User: A proline, the first of two in a row, sits in a loop of my target, a HypC/HybG/HupF family hydrogenase formation chaperone from Rhodoblastus sp.

The target sequence is MCMGTPMTVVESDEMVAQCRRGAEMRRISMALVGAQPPGACVLVHLDTAVRVLEADEARMIDEALEGLAAAMRGEPFEHRFADLQGAIPTLPEPPR

My starting nanobody is EVQLVESGGGLVQAGGSLRLSCVASGITISSSAMAWYRQPPGNERDWVATINGGDRYYADSVKGRFTVSRDNAKNTLYLQMNSLEPEDTATYYCWDVSRQIWGQGTLVTVSS

Modelled complex:
Amino acid sequence: MCMGTPMTVVESDEMVAQCRRGAEMRRISMALVGAQPPGACVLVHLDTAVRVLEADEARMIDEALEGLAAAMRGEPFEHRFADLQGAIPTLPEPPR
Amino acid sequence: EVQLVESGGGLVQAGGSLRLSCVASGITISSSAMAWYRQPPGNERDWVATINGGDRYYADSVKGRFTVSRDNAKNTLYLQMNSLEPEDTATYYCWDVSRQIWGQGTLVTVSS
Repeated sequence: MCMGTPMTVVESDEMVAQCRRGAEMRRISMALVGAQPPGACVLVHLDTAVRVLEADEARMIDEALEGLAAAMRGEPFEHRFADLQGAIPTLPEPPR
Repeated sequence: EVQLVESGGGLVQAGGSLRLSCVASGITISSSAMAWYRQPPGNERDWVATINGGDRYYADSVKGRFTVSRDNAKNTLYLQMNSLEPEDTATYYCWDVSRQIWGQGTLVTVSS
């Protein structure tokens, strides 16, 4: 789970913004950064903008997040068992 | 020292055009989102336009009349204002969004 996700401000007041990432629209607290203009990029963690991002920071974070998503689409074993409704497979005991 | 300095304001007749400049020193603006705001007399600052990378955003009240741009070689942000109306009268400020820095402002007065 990444620390934060870049999002673009669509509209904002001092406390709340509507922000977009791809097709996703989310209501984000702006309490830490204040009102930002449409087009600003912010780093979102737990539905809160924690700082304003430079364009190349946002691009680098986006690239890192896309790489992680691609790795996760490499199909971790545990995710296949989520489709077995009502079945909870017994997982091996974690190593110590 | 980091500074943003606006220029190009003045008195212009309604229907006229004006180009504002915002010259940055001590920072490079090409990596930042940059915005224009304006403060009409006796009112709060209102957002006008943003440029971020290749994307440009405009307030509805100026869309189609104003164009934001920048010249990275001159480290300068521009606002081209066409078809000016008396309601565009304000002090115009540039704003470095990423660094949260205001310029000093340049006054635009549009007479009817």

How do they meet?

Expert: All structures and binding verdicts here are predictions from a modelled interface, not measurements. Numbering is sequential along each chain, not by an antibody scheme.

That proline is target P37, contacted by binder A35, W47 and V97, with W47 also covering target P38. Binder T50, N52 and Y57 gather around target P38 and G39, while binder S31 and Q100 hydrogen-bond to target A55 and Q36, respectively. Substitutions always refer to the binder, and the parent sequence is the best design so far.

User: In CDR2, N52 hydrogen-bonds to the backbone of target G39, and Y57 rests against that glycine. Does N52R with Y57R improve predicted binding?

Expert: No, predicted binding declines sharply, so the parent stays. The mutant finds no reliable pose. Two long, charged side chains may fit poorly against this uncharged loop.

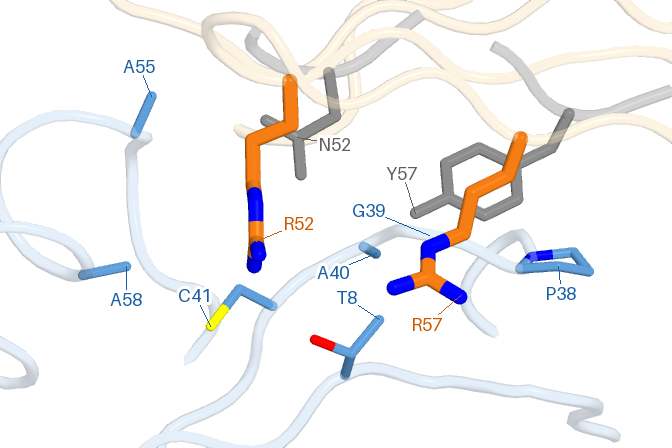
N52R and Y57R near target P38, G39 and C41, with old side chains gray, new ones orange and target residues blue. Only one of the repeated predictions is pictured each time, with dashes for its possible hydrogen bonds; the text follows the consensus of the predictions, so the two can differ.

User: T50 hydrogen-bonds to the backbone of target P38 and touches G39, while S98 grazes target V52, L53 and E54. Is the T50V, S98T mutant modelled as tighter or looser?

Expert: Much looser in the model, which cannot place it confidently. Valine has threonine's shape without its hydroxyl, so a lost hydrogen bond is plausible, though S98T may contribute.

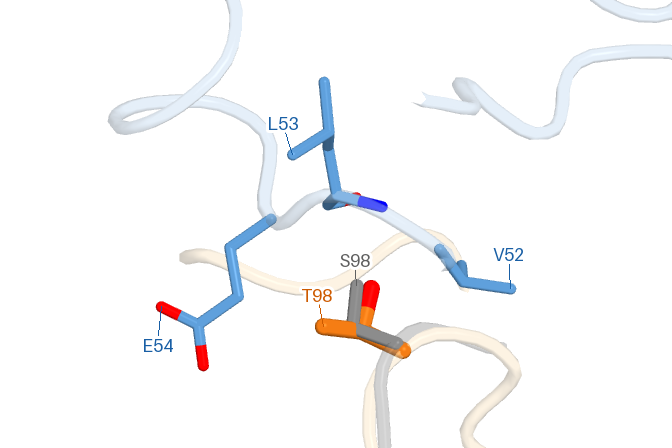
S98T, overlaid on the earlier pose, beside target V52, L53 and E54.

User: A33 has no steady contact, and Q100 hydrogen-bonds to target Q36. Does A33T with Q100R impair predicted binding?

Expert: No, it improves predicted binding and becomes the parent. T33 makes a backbone hydrogen bond with target E54, and R100 reaches the backbone of target V33. Binder S98 also gains packing on target V52 and a hydrogen bond to E54. These additions apparently outweigh binder D96 now lying near the like-charged E54.

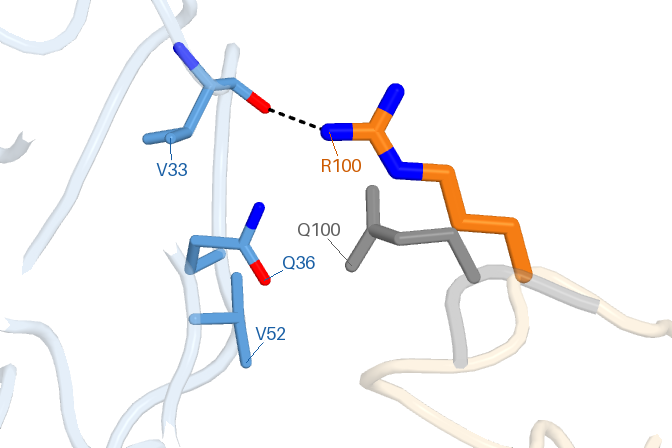
Q100R with target V33, Q36 and V52.

User: Y57 now lies against target T8 and G39, and R100 bonds to target V33. How does Y57L with R100F affect computed binding strength?

Expert: Computed strength falls steeply, leaving no dependable pose. Phenylalanine cannot donate arginine's hydrogen bond, and leucine lacks tyrosine's flat ring. Either could be responsible.

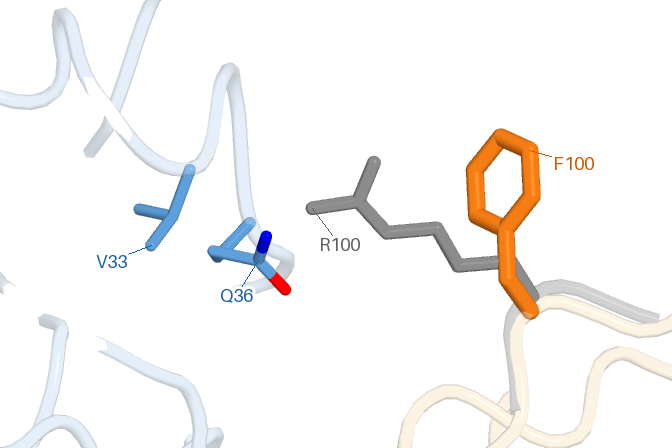
R100F, overlaid on the earlier pose, near target V33 and Q36.

User: S32 brushes target E54, Y57 covers target T8 and G39, and S98 contacts target V52 and E54. Do S32Y, Y57G and S98P together improve predicted binding?

Expert: No, it is predicted to decline heavily, with no settled pose. Glycine removes the ring, while proline removes a hydroxyl and constrains CDR3, but their effects cannot be separated from that of S32Y.

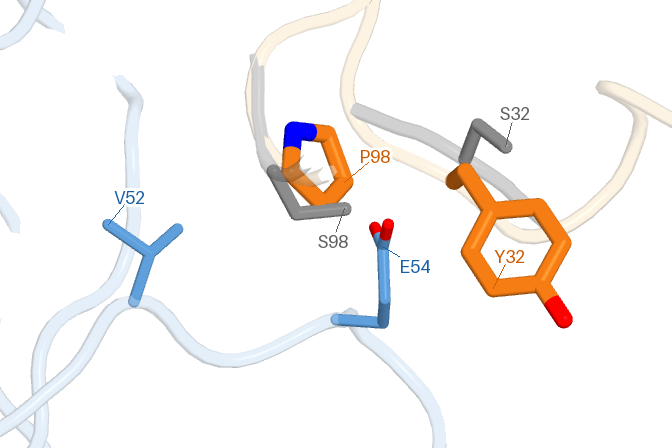
S98P and S32Y, overlaid on the earlier pose, beside target V52 and E54.

User: In this parent, S31 only skims target E54, A55 and D56, and binder A35 skims target P37. Is S31Y with A35V expected to bind tighter or looser?

Expert: Looser, by prediction, so the parent stands. Y31 contacts target D56 and makes a backbone hydrogen bond with A55, and V35 presses on target P37. However, binder W47 loses its packing on P37 and binder S98 loses target V52. The added bulk may displace existing contacts.

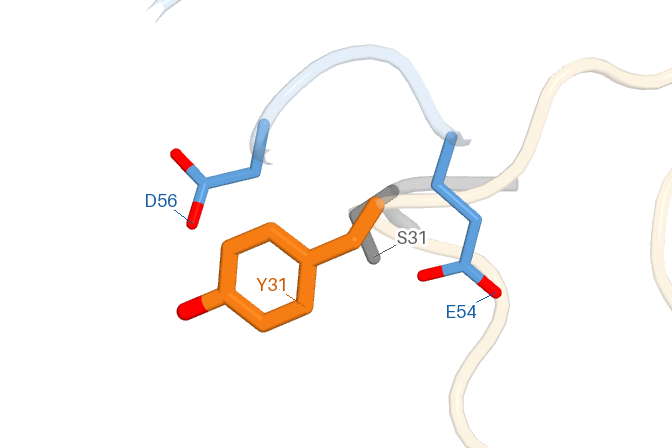
S31Y beside target E54 and D56.

User: S32 lightly touches target E54, and T33 has its backbone bond there. Does S32N with T33P impair modelled binding?

Expert: Yes, modelled binding is impaired. N32 packs against target E54 and binder R99 gains a salt bridge to it, but T33's bond and S98's bond to E54 both disappear. Proline has no backbone NH to donate, which may explain part of the loss.

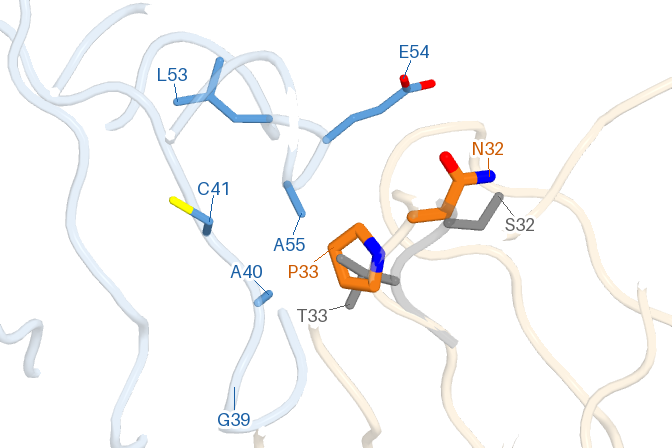
T33P and S32N near target C41, L53, E54 and A55.

User: T33 and R100 hold target E54 and V33, respectively. What is the predicted impact of T33I with R100Q?

Expert: Predicted binding strength drops greatly, and the pose becomes uncertain. Glutamine gives up arginine's reach, but the starting design has a pose with Q100, so the bulkier, nonpolar isoleucine is also suspect.

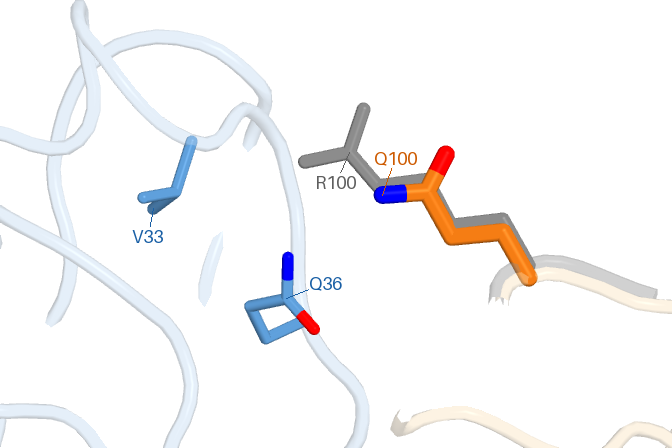
R100Q, overlaid on the earlier pose, near target V33 and Q36.

User: S32 sits at the edge of target E54, and T50 bonds to target P38. Does S32Y with T50V improve computed binding?

Expert: No, computed binding declines markedly, without a trustworthy pose. Both mutants containing T50V fare this way, suggesting that its hydroxyl matters, although so do both containing S32Y.

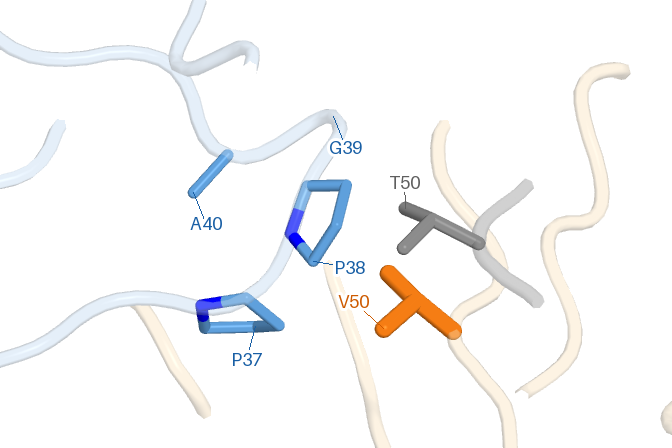
T50V beside target P37, P38, G39 and A40.

User: G53 just grazes target A55, and R100 bonds to target V33. Is G53A with R100H predicted to be tighter or looser?

Expert: The prediction is looser, leaving the parent unchanged. A53 still only grazes target A55, while H100 has no steady partner. Histidine is probably too short to reach the target's backbone.

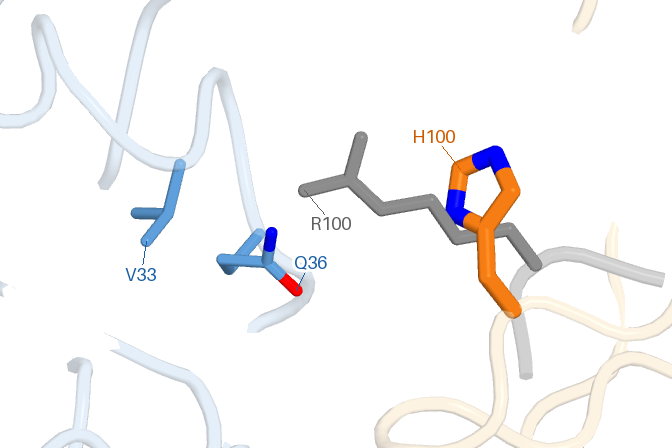
R100H near target V33 and Q36.

User: S32 has slight contact with target E54, while S98 bonds to E54 and lies against target V52. Does S32P with S98R impair predicted binding?

Expert: No, predicted binding improves, and both substitutions enter the parent. P32 remains peripheral. R98 keeps the packing and forms salt bridges with target E54 and E57, a likely source of the gain despite the nearby positive charge of target R51.

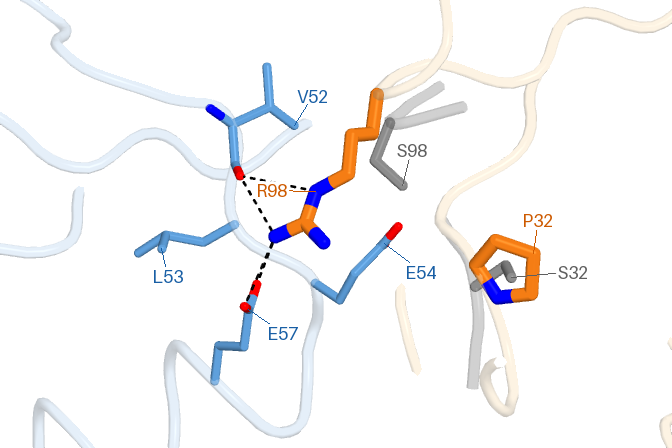
S98R and S32P with target V52, L53, E54 and E57.

User: I29 now packs against target E54, T33 makes two hydrogen bonds with it, and R98 bridges E54 and E57. What do I29V, T33P and R98S do to modelled binding strength?

Expert: Modelled strength decreases greatly. V29 loses contact, P33 touches target E54 without bonding, and S98 merely brushes target V52. Binder N52 gains contacts with target A55, apparently too little to replace the grip on the glutamates.

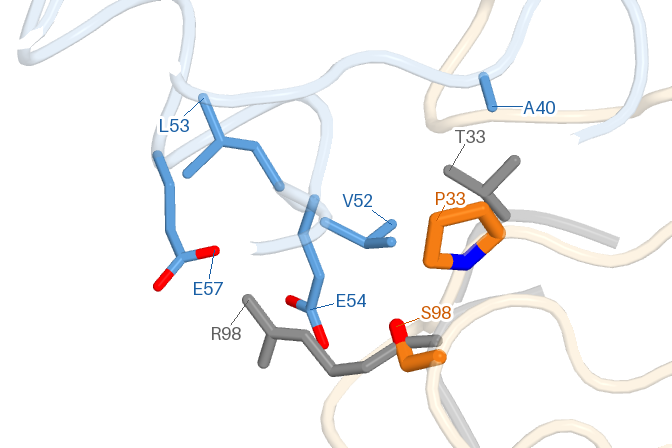
R98S and T33P near target V52, E54 and E57.

User: Y57 covers target G39, and R98 pairs with both glutamates. Does Y57S with R98M improve expected binding?

Expert: No, expected binding falls a long way, and no convincing pose emerges. Methionine offers length without charge, and serine cannot supply a ring's packing surface, so both could contribute.

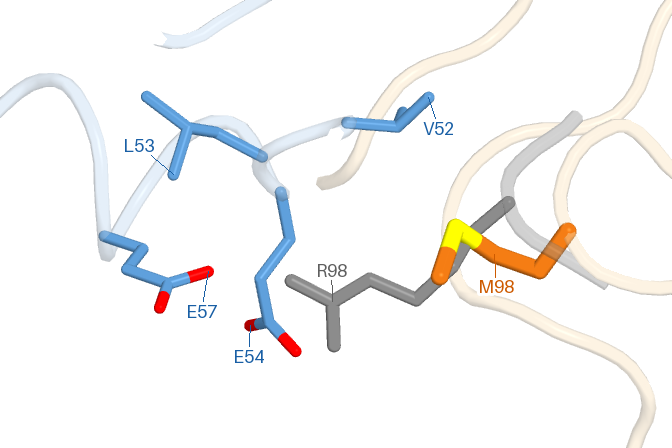
R98M beside target V52, L53, E54 and E57.

User: P32 skims target E54, N52 bonds to the backbone of target G39, and binder R56 has no steady contact. Is the P32S, N52F, R56L mutant computed to be tighter or looser?

Expert: It is computed to be tighter and becomes the parent. F52 trades the hydrogen bond for packing against target C41, E54 and A55. S32 remains marginal and L56 has no steady partner, so the ring is the likeliest contributor, though it is not isolated.

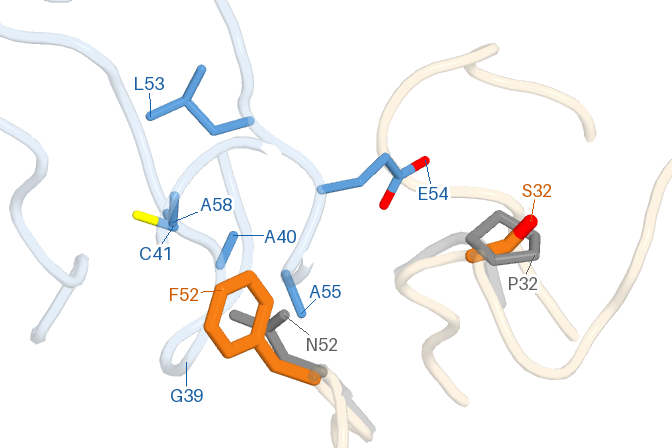
N52F and P32S near target G39, C41, E54 and A55.

User: F52 has that packing, and R98's salt bridge is now with target E57 alone. Does F52N with R98K impair predicted binding?

Expert: Yes, the prediction is weaker, so the parent stays. K98 preserves arginine's contacts, N52 regains its bond to target G39, and binder R99 pairs with target E54. That points to the lost aromatic packing as the probable cost.

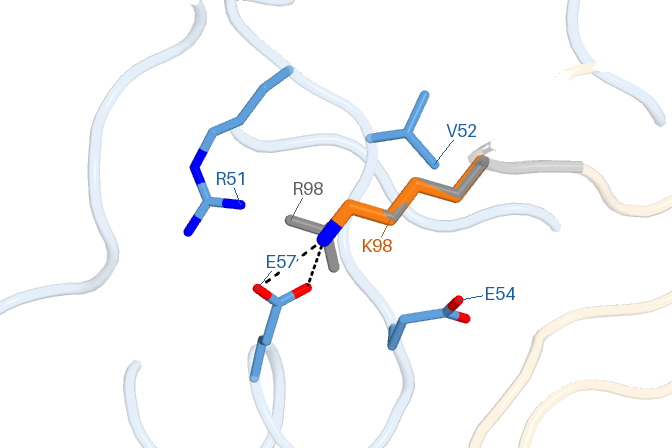
R98K with target R51, V52, E54 and E57.

User: T33 bonds twice to target E54, and F52 lies on target C41, E54 and A55. What is the computed impact of T33I with F52M?

Expert: Computed binding strength decreases sharply. Both new residues pack on target G39 instead, and binder R100 loses its bond to target V33. Without the hydroxyl and the ring, the nanobody seems to settle differently.

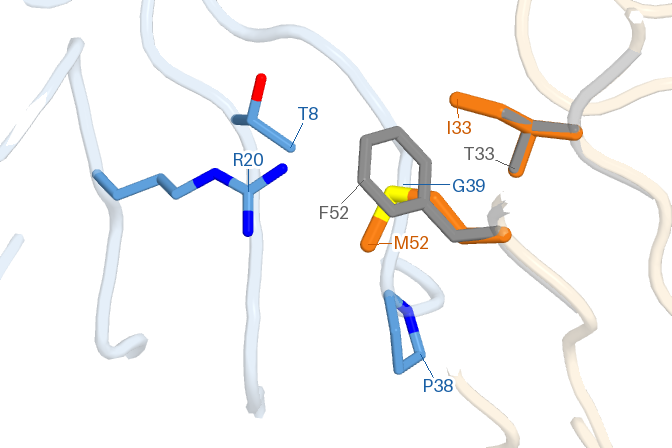
F52M and T33I near target T8, R20, P38 and G39, with the old binder overlaid on the new pose.

User: Which design comes out best, and what does this target want?

Expert: The best carries A33T, N52F, R56L, S98R and Q100R. It has a confidently modelled interface and is predicted to bind far better than the start.

Its sequence is EVQLVESGGGLVQAGGSLRLSCVASGITISSSTMAWYRQPPGNERDWVATIFGGDLYYADSVKGRFTVSRDNAKNTLYLQMNSLEPEDTATYYCWDVRRRIWGQGTLVTVSS

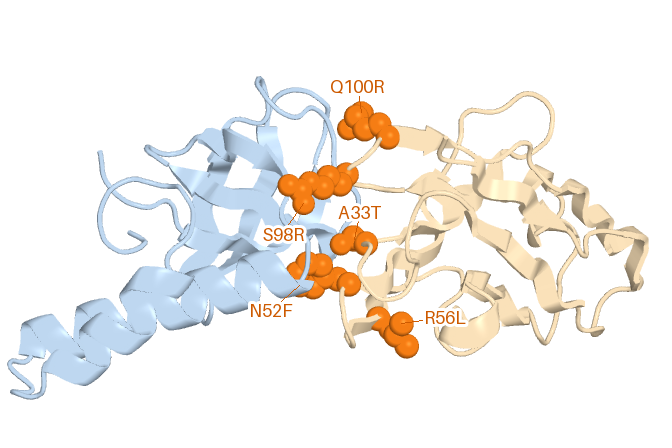
The final complex, with the target pale blue, the binder pale orange and side chains that differ from the start as orange spheres.

The predictions favor nonpolar cover for the target's P37 and P38 from binder A35, W47 and V97, with T50's hydroxyl bonding to the target backbone. They favor aromatic rings in CDR2: Y57 on target G39, and F52 across target C41, E54 and A55. They also favor a small hydrogen-bonding threonine at binder 33 for target E54, a long positive side chain at 98 for target E57, and arginine at 100 to reach the backbone of target V33 and A35.

They disfavor proline or isoleucine at binder 33, valine at 50, losing either ring, removing the charge at 98, shortening R100, and added bulk at 31 and 35 together. Because every mutant combines substitutions, each single-position preference remains an inference.